Interviewer: The target is the TRAM domain of ribosomal protein uS12 methylthiotransferase RimO from Thermus thermophilus: QRFVGKTLEVLVDELPEPGLAVGRTYRDSPGIDGVVYVETDGTVRVGERIPVRILRADTYDLHGVQA

The starting antibody Fv, numbered sequentially along each chain, is: VH: EVQLQQPGPVLVKPGASVRMSCKASGYTDTYYDFNWVKQSHGKSLEWIGIIYFNLDIKKYNQKFKGKATLTVDTSSSTAYMELNSLTSEDSAVYYCTRGPLFPREDPLPEYWGQGTSVTVSS VL: DVVLTQTPLSLPVNIGDQASISCKSTKSVVDVNGTNWLDWYLQKPGQSPQLLIYLASNRASGVPDRFSGSGSGTDFTLKISRVEAEDLGVYYCFQRLYERTFGSGTKLEIK

The two are predicted to dock like this:
Amino acid sequence: QRFVGKTLEVLVDELPEPGLAVGRTYRDSPGIDGVVYVETDGTVRVGERIPVRILRADTYDLHGVQA
Amino acid sequence: EVQLQQPGPVLVKPGASVRMSCKASGYTDTYYDFNWVKQSHGKSLEWIGIIYFNLDIKKYNQKFKGKATLTVDTSSSTAYMELNSLTSEDSAVYYCTRGPLFPREDPLPEYWGQGTSVTVSS
Amino acid sequence: DVVLTQTPLSLPVNIGDQASISCKSTKSVVDVNGTNWLDWYLQKPGQSPQLLIYLASNRASGVPDRFSGSGSGTDFTLKISRVEAEDLGVYYCFQRLYERTFGSGTKLEIK
């Protein structure tokens, strides 16, 4: 909600599907309890930090696109 | 137990549209996908598209762009596919499938509906 | 588009035989992380497809260990160590690195 429209750095934890990454923001980002689901170009590696534009938020998790 | 309920056979006229449902029941996680797959009589399987429940992400097979429209109703855990401008080429069985997208929990097994048979006939 | 060509198209076997099905892709389906985005499905007569193997070599939940997947890049193999009657049907490989496509199918049937 408060993060929508912002670009956050996301550490990629896993790739459930090609073009979709799941990760987390920096640990001291208040108000984020869950993970960030990221649409990617398919070249992202697990363990990378990538810039993500946040499109939506729910109670626990964020959804965005690789910036 | 997770189940995907699809409607029974439908008979439609050429040029019409049909909207079919895929209702998920049983325990479900917050985030999962729905895929749609076409199987024409005696032919292989064709992937139509995917919609990610609660993520508002959709992807379509290029062949089905403009033909198929995928939506979800999150309040009823139901995915929908609409096929427009039907021709005899659209006569097929259409399956929906569901897999969880839950990195915080172990993945659940992939589930398939029983399929909806669509017959396009004059 | 990525085309998956399966051989053979039809595979007659006796119960207890070993069976081997090939899937060849026109483009490599391995990503930058070394993950092979190639799955195997079985469609038994009159049933919906069911997942057998995901990501080339991992058995799906409830799949017996007589099923195994191997291969990388463009060449993949599904092996059944001892065919049972419940294994009969059509086997499909499926890639999801690119726009998702199914293979041509291999019908496993009794001699």

Designer: None of these binders has been made or assayed, so all structures and binding effects are predictions.

Interviewer: The first design changes heavy-chain Y to N at position 52 and R to K at position 104. What happens?

Designer: Y52 rests against target E17 and L20, while R104 has no stable partner. The design ranks lower than the start, which stays. Its placement is uncertain, but asparagine may be too small and polar to cover L20.

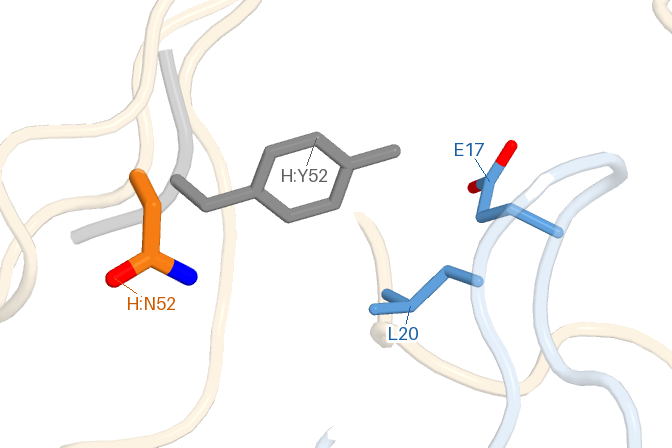
Heavy-chain Y to N at position 52, overlaid on the earlier pose near target E17 and L20, with old side chain gray, new orange and target blue. Throughout, dashed lines are the polar contacts of just the one model drawn; the discussion ignores those that don't recur across predictions.

Interviewer: What about heavy-chain T to K at position 30, Y to S at 32, K to I at 58 and P to I at 107?

Designer: None of the originals consistently touches the target. The set is predicted to boost binding and becomes the best design so far. K30 forms a salt bridge with target D58, and heavy-chain Y31 gains contact with target H63. Both may contribute, though no replacement is isolated.

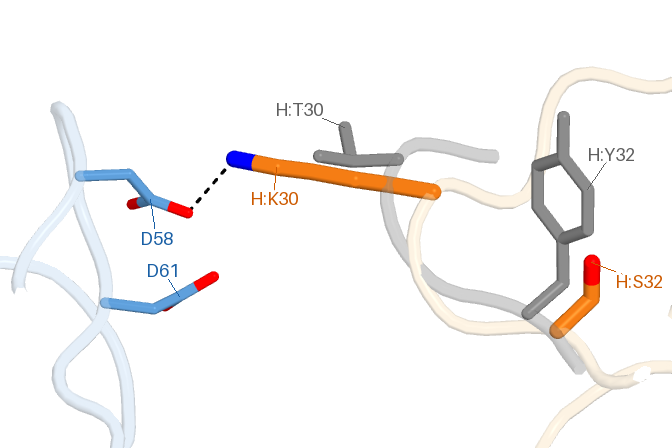
Heavy-chain T to K at position 30 and Y to S at 32, with target D58 and D61.

Interviewer: Next come heavy-chain Y to N at position 52 and I to Y at 57, with light-chain N to Y at 33 and R to V at 96.

Designer: Y52 contacts target E17 and L20, and I57 grazes target L20 and E39. N33 hydrogen-bonds to the target backbone at V44 and V46, while R96 pairs with target E17. This ranks far lower. No reliable complex emerges, perhaps because several anchors change together.

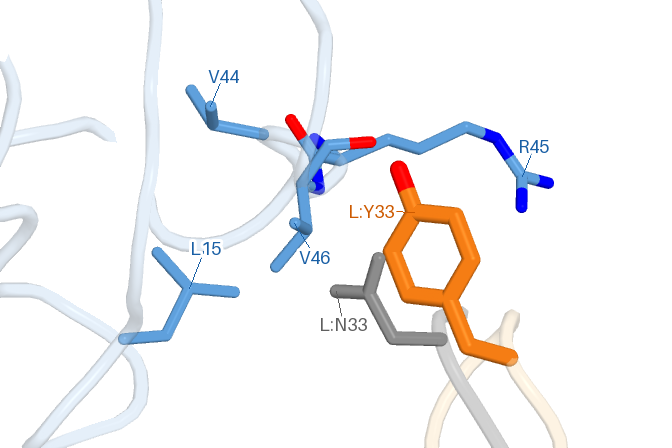
Light-chain N to Y at position 33, overlaid on the earlier pose near target V44 and V46.

Interviewer: And heavy-chain Y to R at position 31, D to Y at 33 and L to M at 55, plus light-chain N to W at 33?

Designer: Y31 and L55 lie against target Y37 and H63, with Y31 also hydrogen-bonding to target D58 and D61. D33 sits near target E17, and N33 holds the target backbone. The combination is expected to hurt greatly. The arrangement is unresolved, though tryptophan may crowd the loop that asparagine fits.

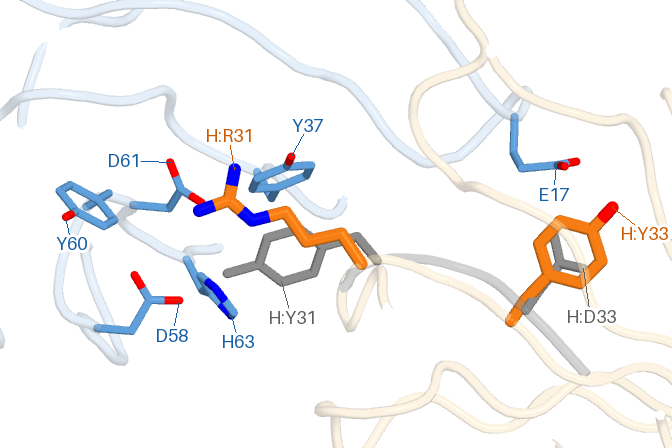
Heavy-chain Y to R at position 31 and D to Y at 33, overlaid on the earlier pose near target E17, Y37 and D61.

Interviewer: How about heavy-chain K to T at position 30, F to M at 34, Y to F at 52 and D to N at 56?

Designer: K30 and D56 form salt bridges with target D58 and R56, respectively. Y52 meets target E17 and L20, and F34 has no lasting contact. The design ranks lower. Without a dependable structure, the cause remains open.

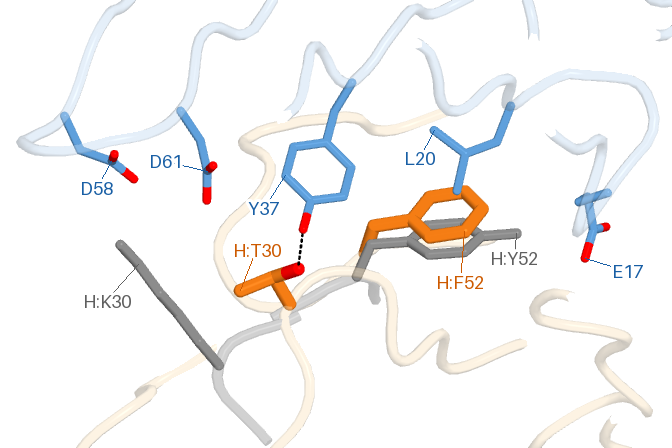
Heavy-chain Y to F at position 52 and K to T at 30, with target E17, L20 and D58.

Interviewer: What follows from light-chain N to V at position 33 and L to F at 97?

Designer: N33 bonds to the backbone of target V44 and V46, and L97 leans on target P18. These replacements are predicted to diminish binding sharply. New contacts are uncertain, but valine's side chain cannot hydrogen-bond, which may matter.

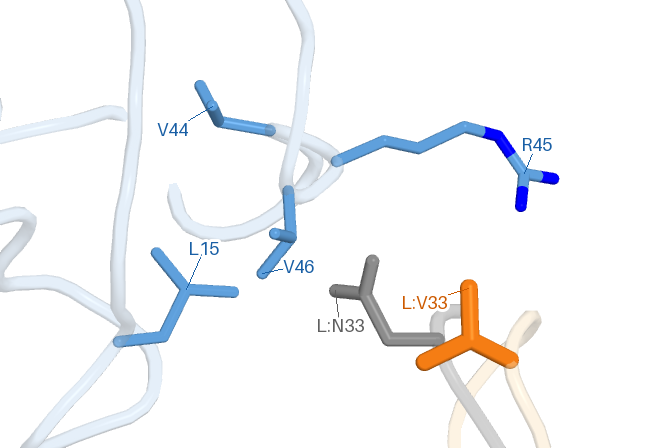
Light-chain N to V at position 33, overlaid on the earlier pose near target V44 and V46.

Interviewer: Consider heavy-chain Y to E at position 31 and F to I at 102, with light-chain R to K at 96 and L to V at 97.

Designer: Y31 engages target Y37, D58, D61 and H63, and F102 covers target E14, P16 and V22. R96 pairs with target E17, and L97 touches target P18. The design ranks about level and is not kept. I102 and V97 preserve their contacts, K96 still touches E17, and E31 retains Y37 but approaches the like-charged D61. Added contacts, including heavy-chain I57 with target H63, may offset the losses.

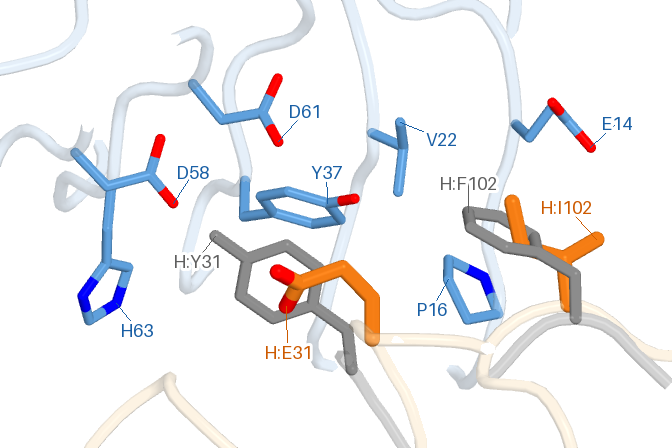
Heavy-chain Y to E at position 31 and F to I at 102, with target P16, V22, Y37 and D61.

Interviewer: What of heavy-chain L to Q at position 55 and light-chain V to Y at 32?

Designer: L55 sits against target Y37 and H63. V32 rests on target R45 and makes a backbone hydrogen bond to it. The pair ranks far lower, with no trustworthy placement. Glutamine may suit the aromatic patch poorly, or tyrosine may be too bulky.

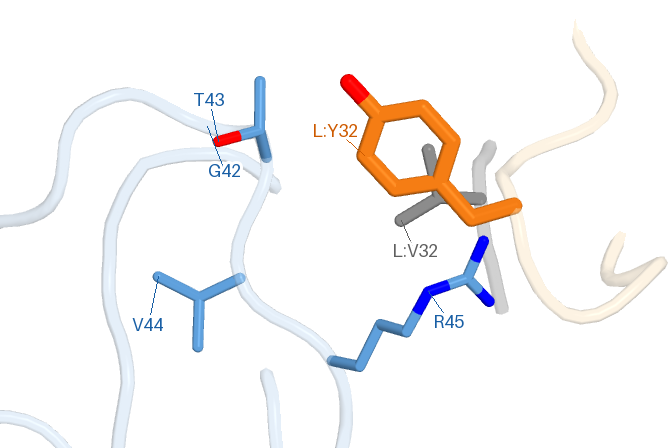
Light-chain V to Y at position 32, overlaid on the earlier pose near target T43 and R45.

Interviewer: And heavy-chain K to T at position 30 with N to G at 54?

Designer: K30 pairs with target D58, and N54 makes a backbone hydrogen bond to target R56. Predicted binding is essentially unchanged, so the best design so far stands. Glycine keeps the backbone bond, while T30 loses the salt bridge, suggesting that bridge is dispensable here.

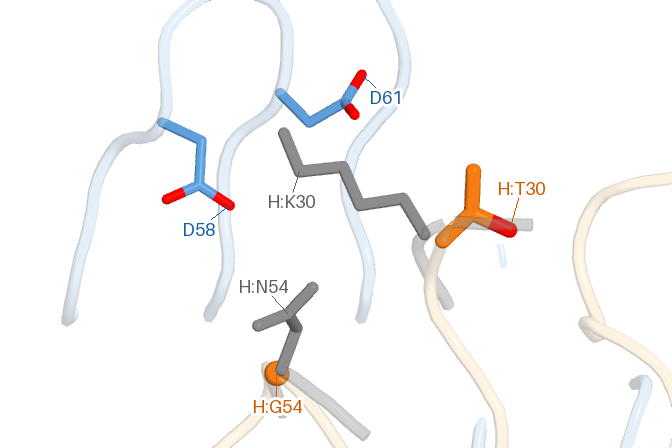
Heavy-chain N to G at position 54 and K to T at 30, with target D58 and D61.

Interviewer: How do light-chain N to G at position 33 and W to I at 37 fare?

Designer: N33 grips the backbone of target V44 and V46, while W37 spans target P16, E17 and P18. The replacements are expected to hurt badly. The complex is poorly defined, plausibly because both an amide and a broad ring for the prolines disappear.

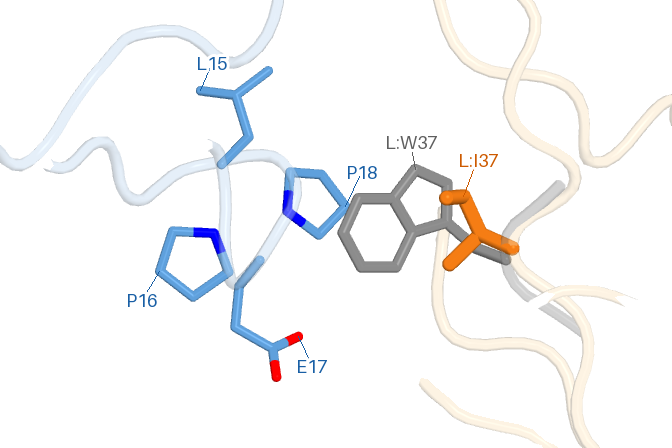
Light-chain W to I at position 37, overlaid on the earlier pose near target P16, E17 and P18.

Interviewer: What about heavy-chain D to P at position 56 and light-chain R to K at 100?

Designer: Both originals form salt bridges, D56 with target R56 and R100 with target E17. This ranks higher and is carried forward. K100 keeps its bridge, while P56 nestles against target R56 and H63, possibly making up for the lost charge pair.

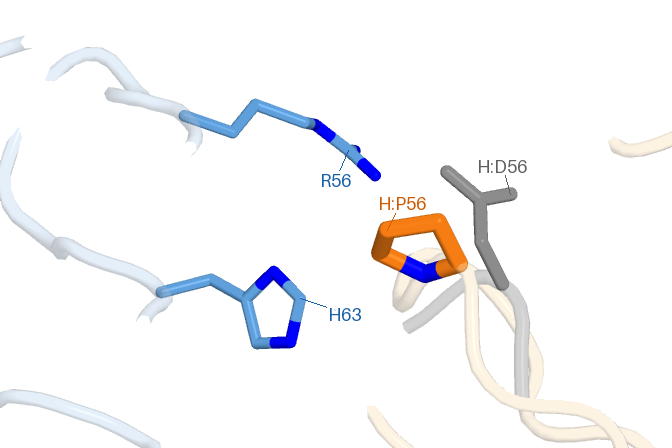
Heavy-chain D to P at position 56, with target R56 and H63.

Interviewer: Now take heavy-chain D to V at position 33, Y to F at 52 and P to D at 56, with light-chain V to Q at 30.

Designer: D33 lies near the like-charged target E17, Y52 touches target L20, and P56 meets target R56 and H63. V30 has no regular partner. The result ranks far higher and becomes the best design so far.

F52 contacts both E17 and L20, and D56 restores its salt bridge. Heavy-chain L55 reaches target L20, while light-chain D31 and N33 settle against target T43 and V46, respectively. Neither V33 nor Q30 holds a contact, but removing an acid beside E17 plausibly relieves repulsion. The individual contributions cannot be separated.

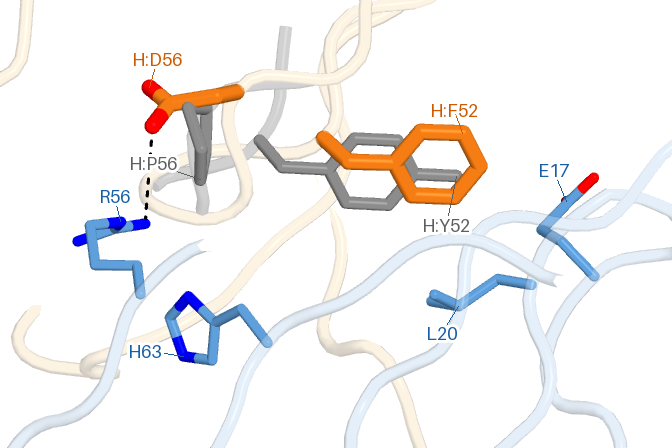
Heavy-chain Y to F at position 52 and P to D at 56, with target E17, L20, R56 and H63.

Interviewer: What comes of heavy-chain Y to R at position 31, L to Q at 55, D to F at 56 and I to Y at 57?

Designer: Y31 and L55 share target Y37 and H63, D56 pairs with target R56, and I57 touches target E39. The set is predicted to diminish binding greatly. The binder shifts, leaving R31 skimming Y37 and Q55 disengaged. F56 meets target R56, A57 and H63, and Y57 hydrogen-bonds to target E17, apparently too little compensation.

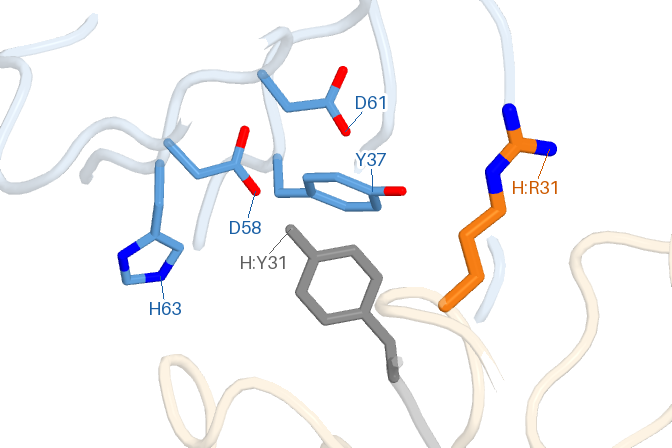
Heavy-chain Y to R at position 31, with target Y37, D61 and H63.

Interviewer: And heavy-chain Y to D at position 31, L to V at 55 and K to R at 59, plus light-chain L to F at 97?

Designer: Y31 and L55 cover the patch around target Y37, K59 bonds to the backbone of target T40, and L97 contacts target P18. This ranks much lower. Its geometry is unclear, though shorter side chains may leave that patch exposed.

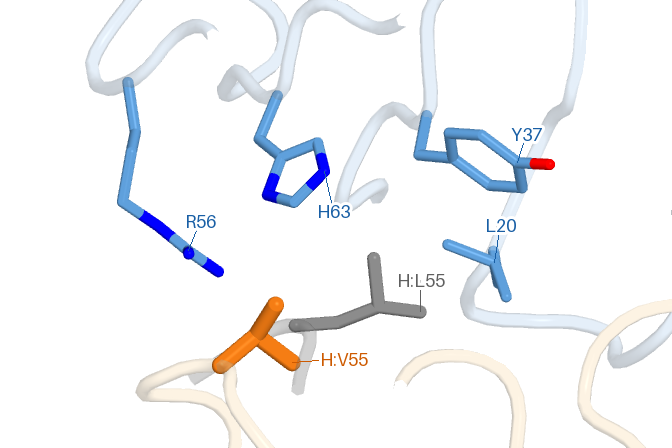
Heavy-chain L to V at position 55, overlaid on the earlier pose near target L20, Y37 and H63.

Interviewer: Next are heavy-chain Y to V at position 31 and N to Q at 54, with light-chain V to T at 32 and W to M at 37.

Designer: Y31 hydrogen-bonds to target D61 and H63. N54 and V32 make backbone bonds to target R56 and R45, and W37 covers target L15 through P18. The changes are expected to hurt severely. No clear binding mode remains, perhaps reflecting lost aromatic surface.

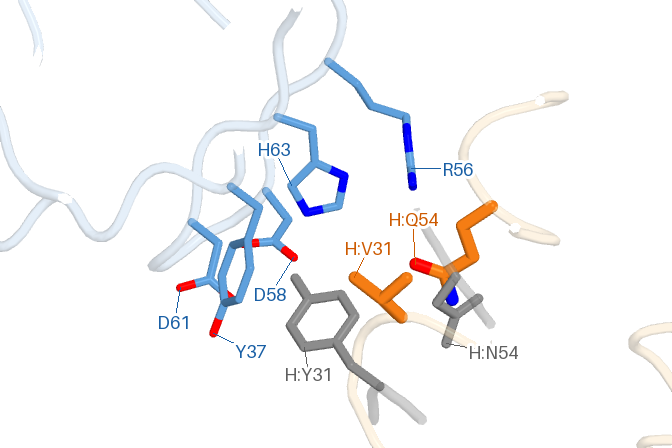
Heavy-chain Y to V at position 31 and N to Q at 54, overlaid on the earlier pose near target Y37, R56 and H63.

Interviewer: How about heavy-chain K to Y at position 30 and F to L at 52, with light-chain D to E at 31 and R to Q at 96?

Designer: K30 bridges to target D58 and D61, and R96 to target E17. F52 touches target E17 and L20, and D31 meets target T43. The design ranks far lower. L52 keeps only L20, the other replacements make glancing contacts, and heavy-chain L55 and L101 lose packing. Poorer charge pairing and a looser fit probably combine.

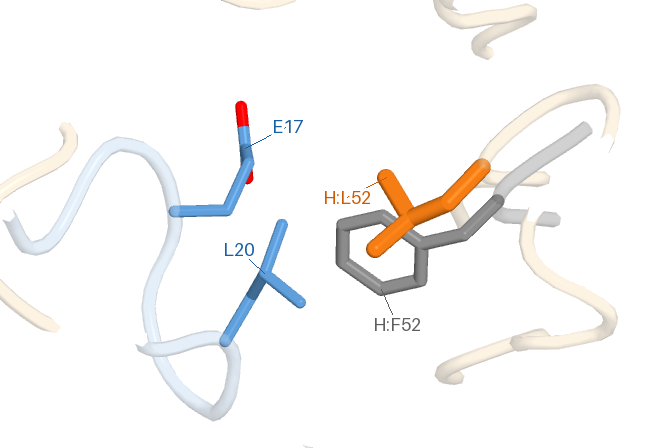
Heavy-chain F to L at position 52, with target E17 and L20.

Interviewer: What about heavy-chain K to T at position 59 and light-chain N to E at 33?

Designer: Both bond to the target backbone, K59 at T40 and N33 at V44 and V46. The pair is predicted to diminish binding steeply. Placement is unreliable, but threonine may fall short, and glutamate lacks asparagine's hydrogen-bond donor.

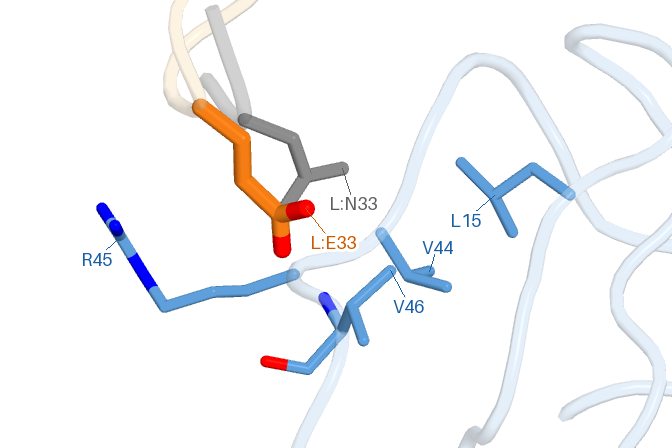
Light-chain N to E at position 33, overlaid on the earlier pose near target V44 and V46.

Interviewer: And heavy-chain N to R at position 54 with I to V at 57?

Designer: N54 makes its backbone bond to target R56, and I57 rests on target E39. This ranks far lower. V57 retains E39, but the binder moves, R54 loses the bond, and heavy-chain Y31 and L55 leave target H63. Since glycine appears tolerated at 54, arginine's bulk or charge near R56 is a plausible cause.

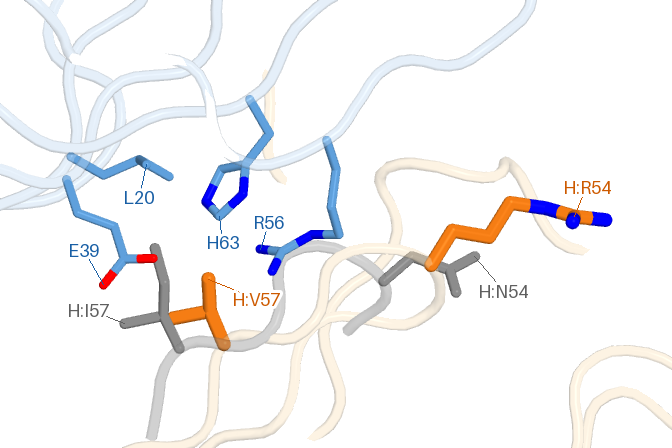
Heavy-chain N to R at position 54 and I to V at 57, with target E39, R56 and H63.

Interviewer: Which design is best overall?

Designer: It carries heavy-chain K30, S32, V33, F52, I58 and I107 with light-chain Q30 and K100, and ranks far higher than the start: VH: EVQLQQPGPVLVKPGASVRMSCKASGYTDKYSVFNWVKQSHGKSLEWIGIIFFNLDIIKYNQKFKGKATLTVDTSSSTAYMELNSLTSEDSAVYYCTRGPLFPREDILPEYWGQGTSVTVSS VL: DVVLTQTPLSLPVNIGDQASISCKSTKSVQDVNGTNWLDWYLQKPGQSPQLLIYLASNRASGVPDRFSGSGSGTDFTLKISRVEAEDLGVYYCFQRLYEKTFGSGTKLEIK

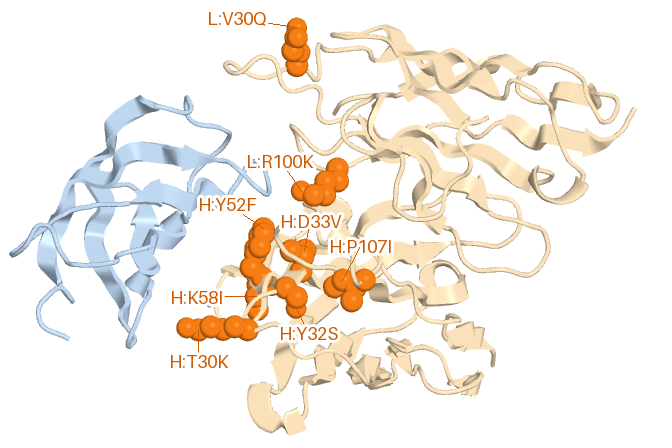
The final complex, with target pale blue, binder pale orange and side chains differing from the start as orange spheres.

Interviewer: What does this target want from a binder?

Designer: The predictions favor aromatic or nonpolar heavy-chain Y31, F52, L55 and L101 over target L20, Y37 and H63, with light-chain W37 and heavy-chain F102 around target P16. Target E17 suits positive light-chain residues at 96 and 100, and apparently no acid at heavy-chain 33. Target R56 accepts aspartate or proline at heavy-chain 56. Compact light-chain V32 and N33 hold the target loop from V44 to V46.

They disfavor replacing light-chain V32, N33 or W37, changing heavy-chain L55, losing the ring at heavy-chain 52, and arginine at heavy-chain 54. Because replacements always come in groups, each preference remains an inference.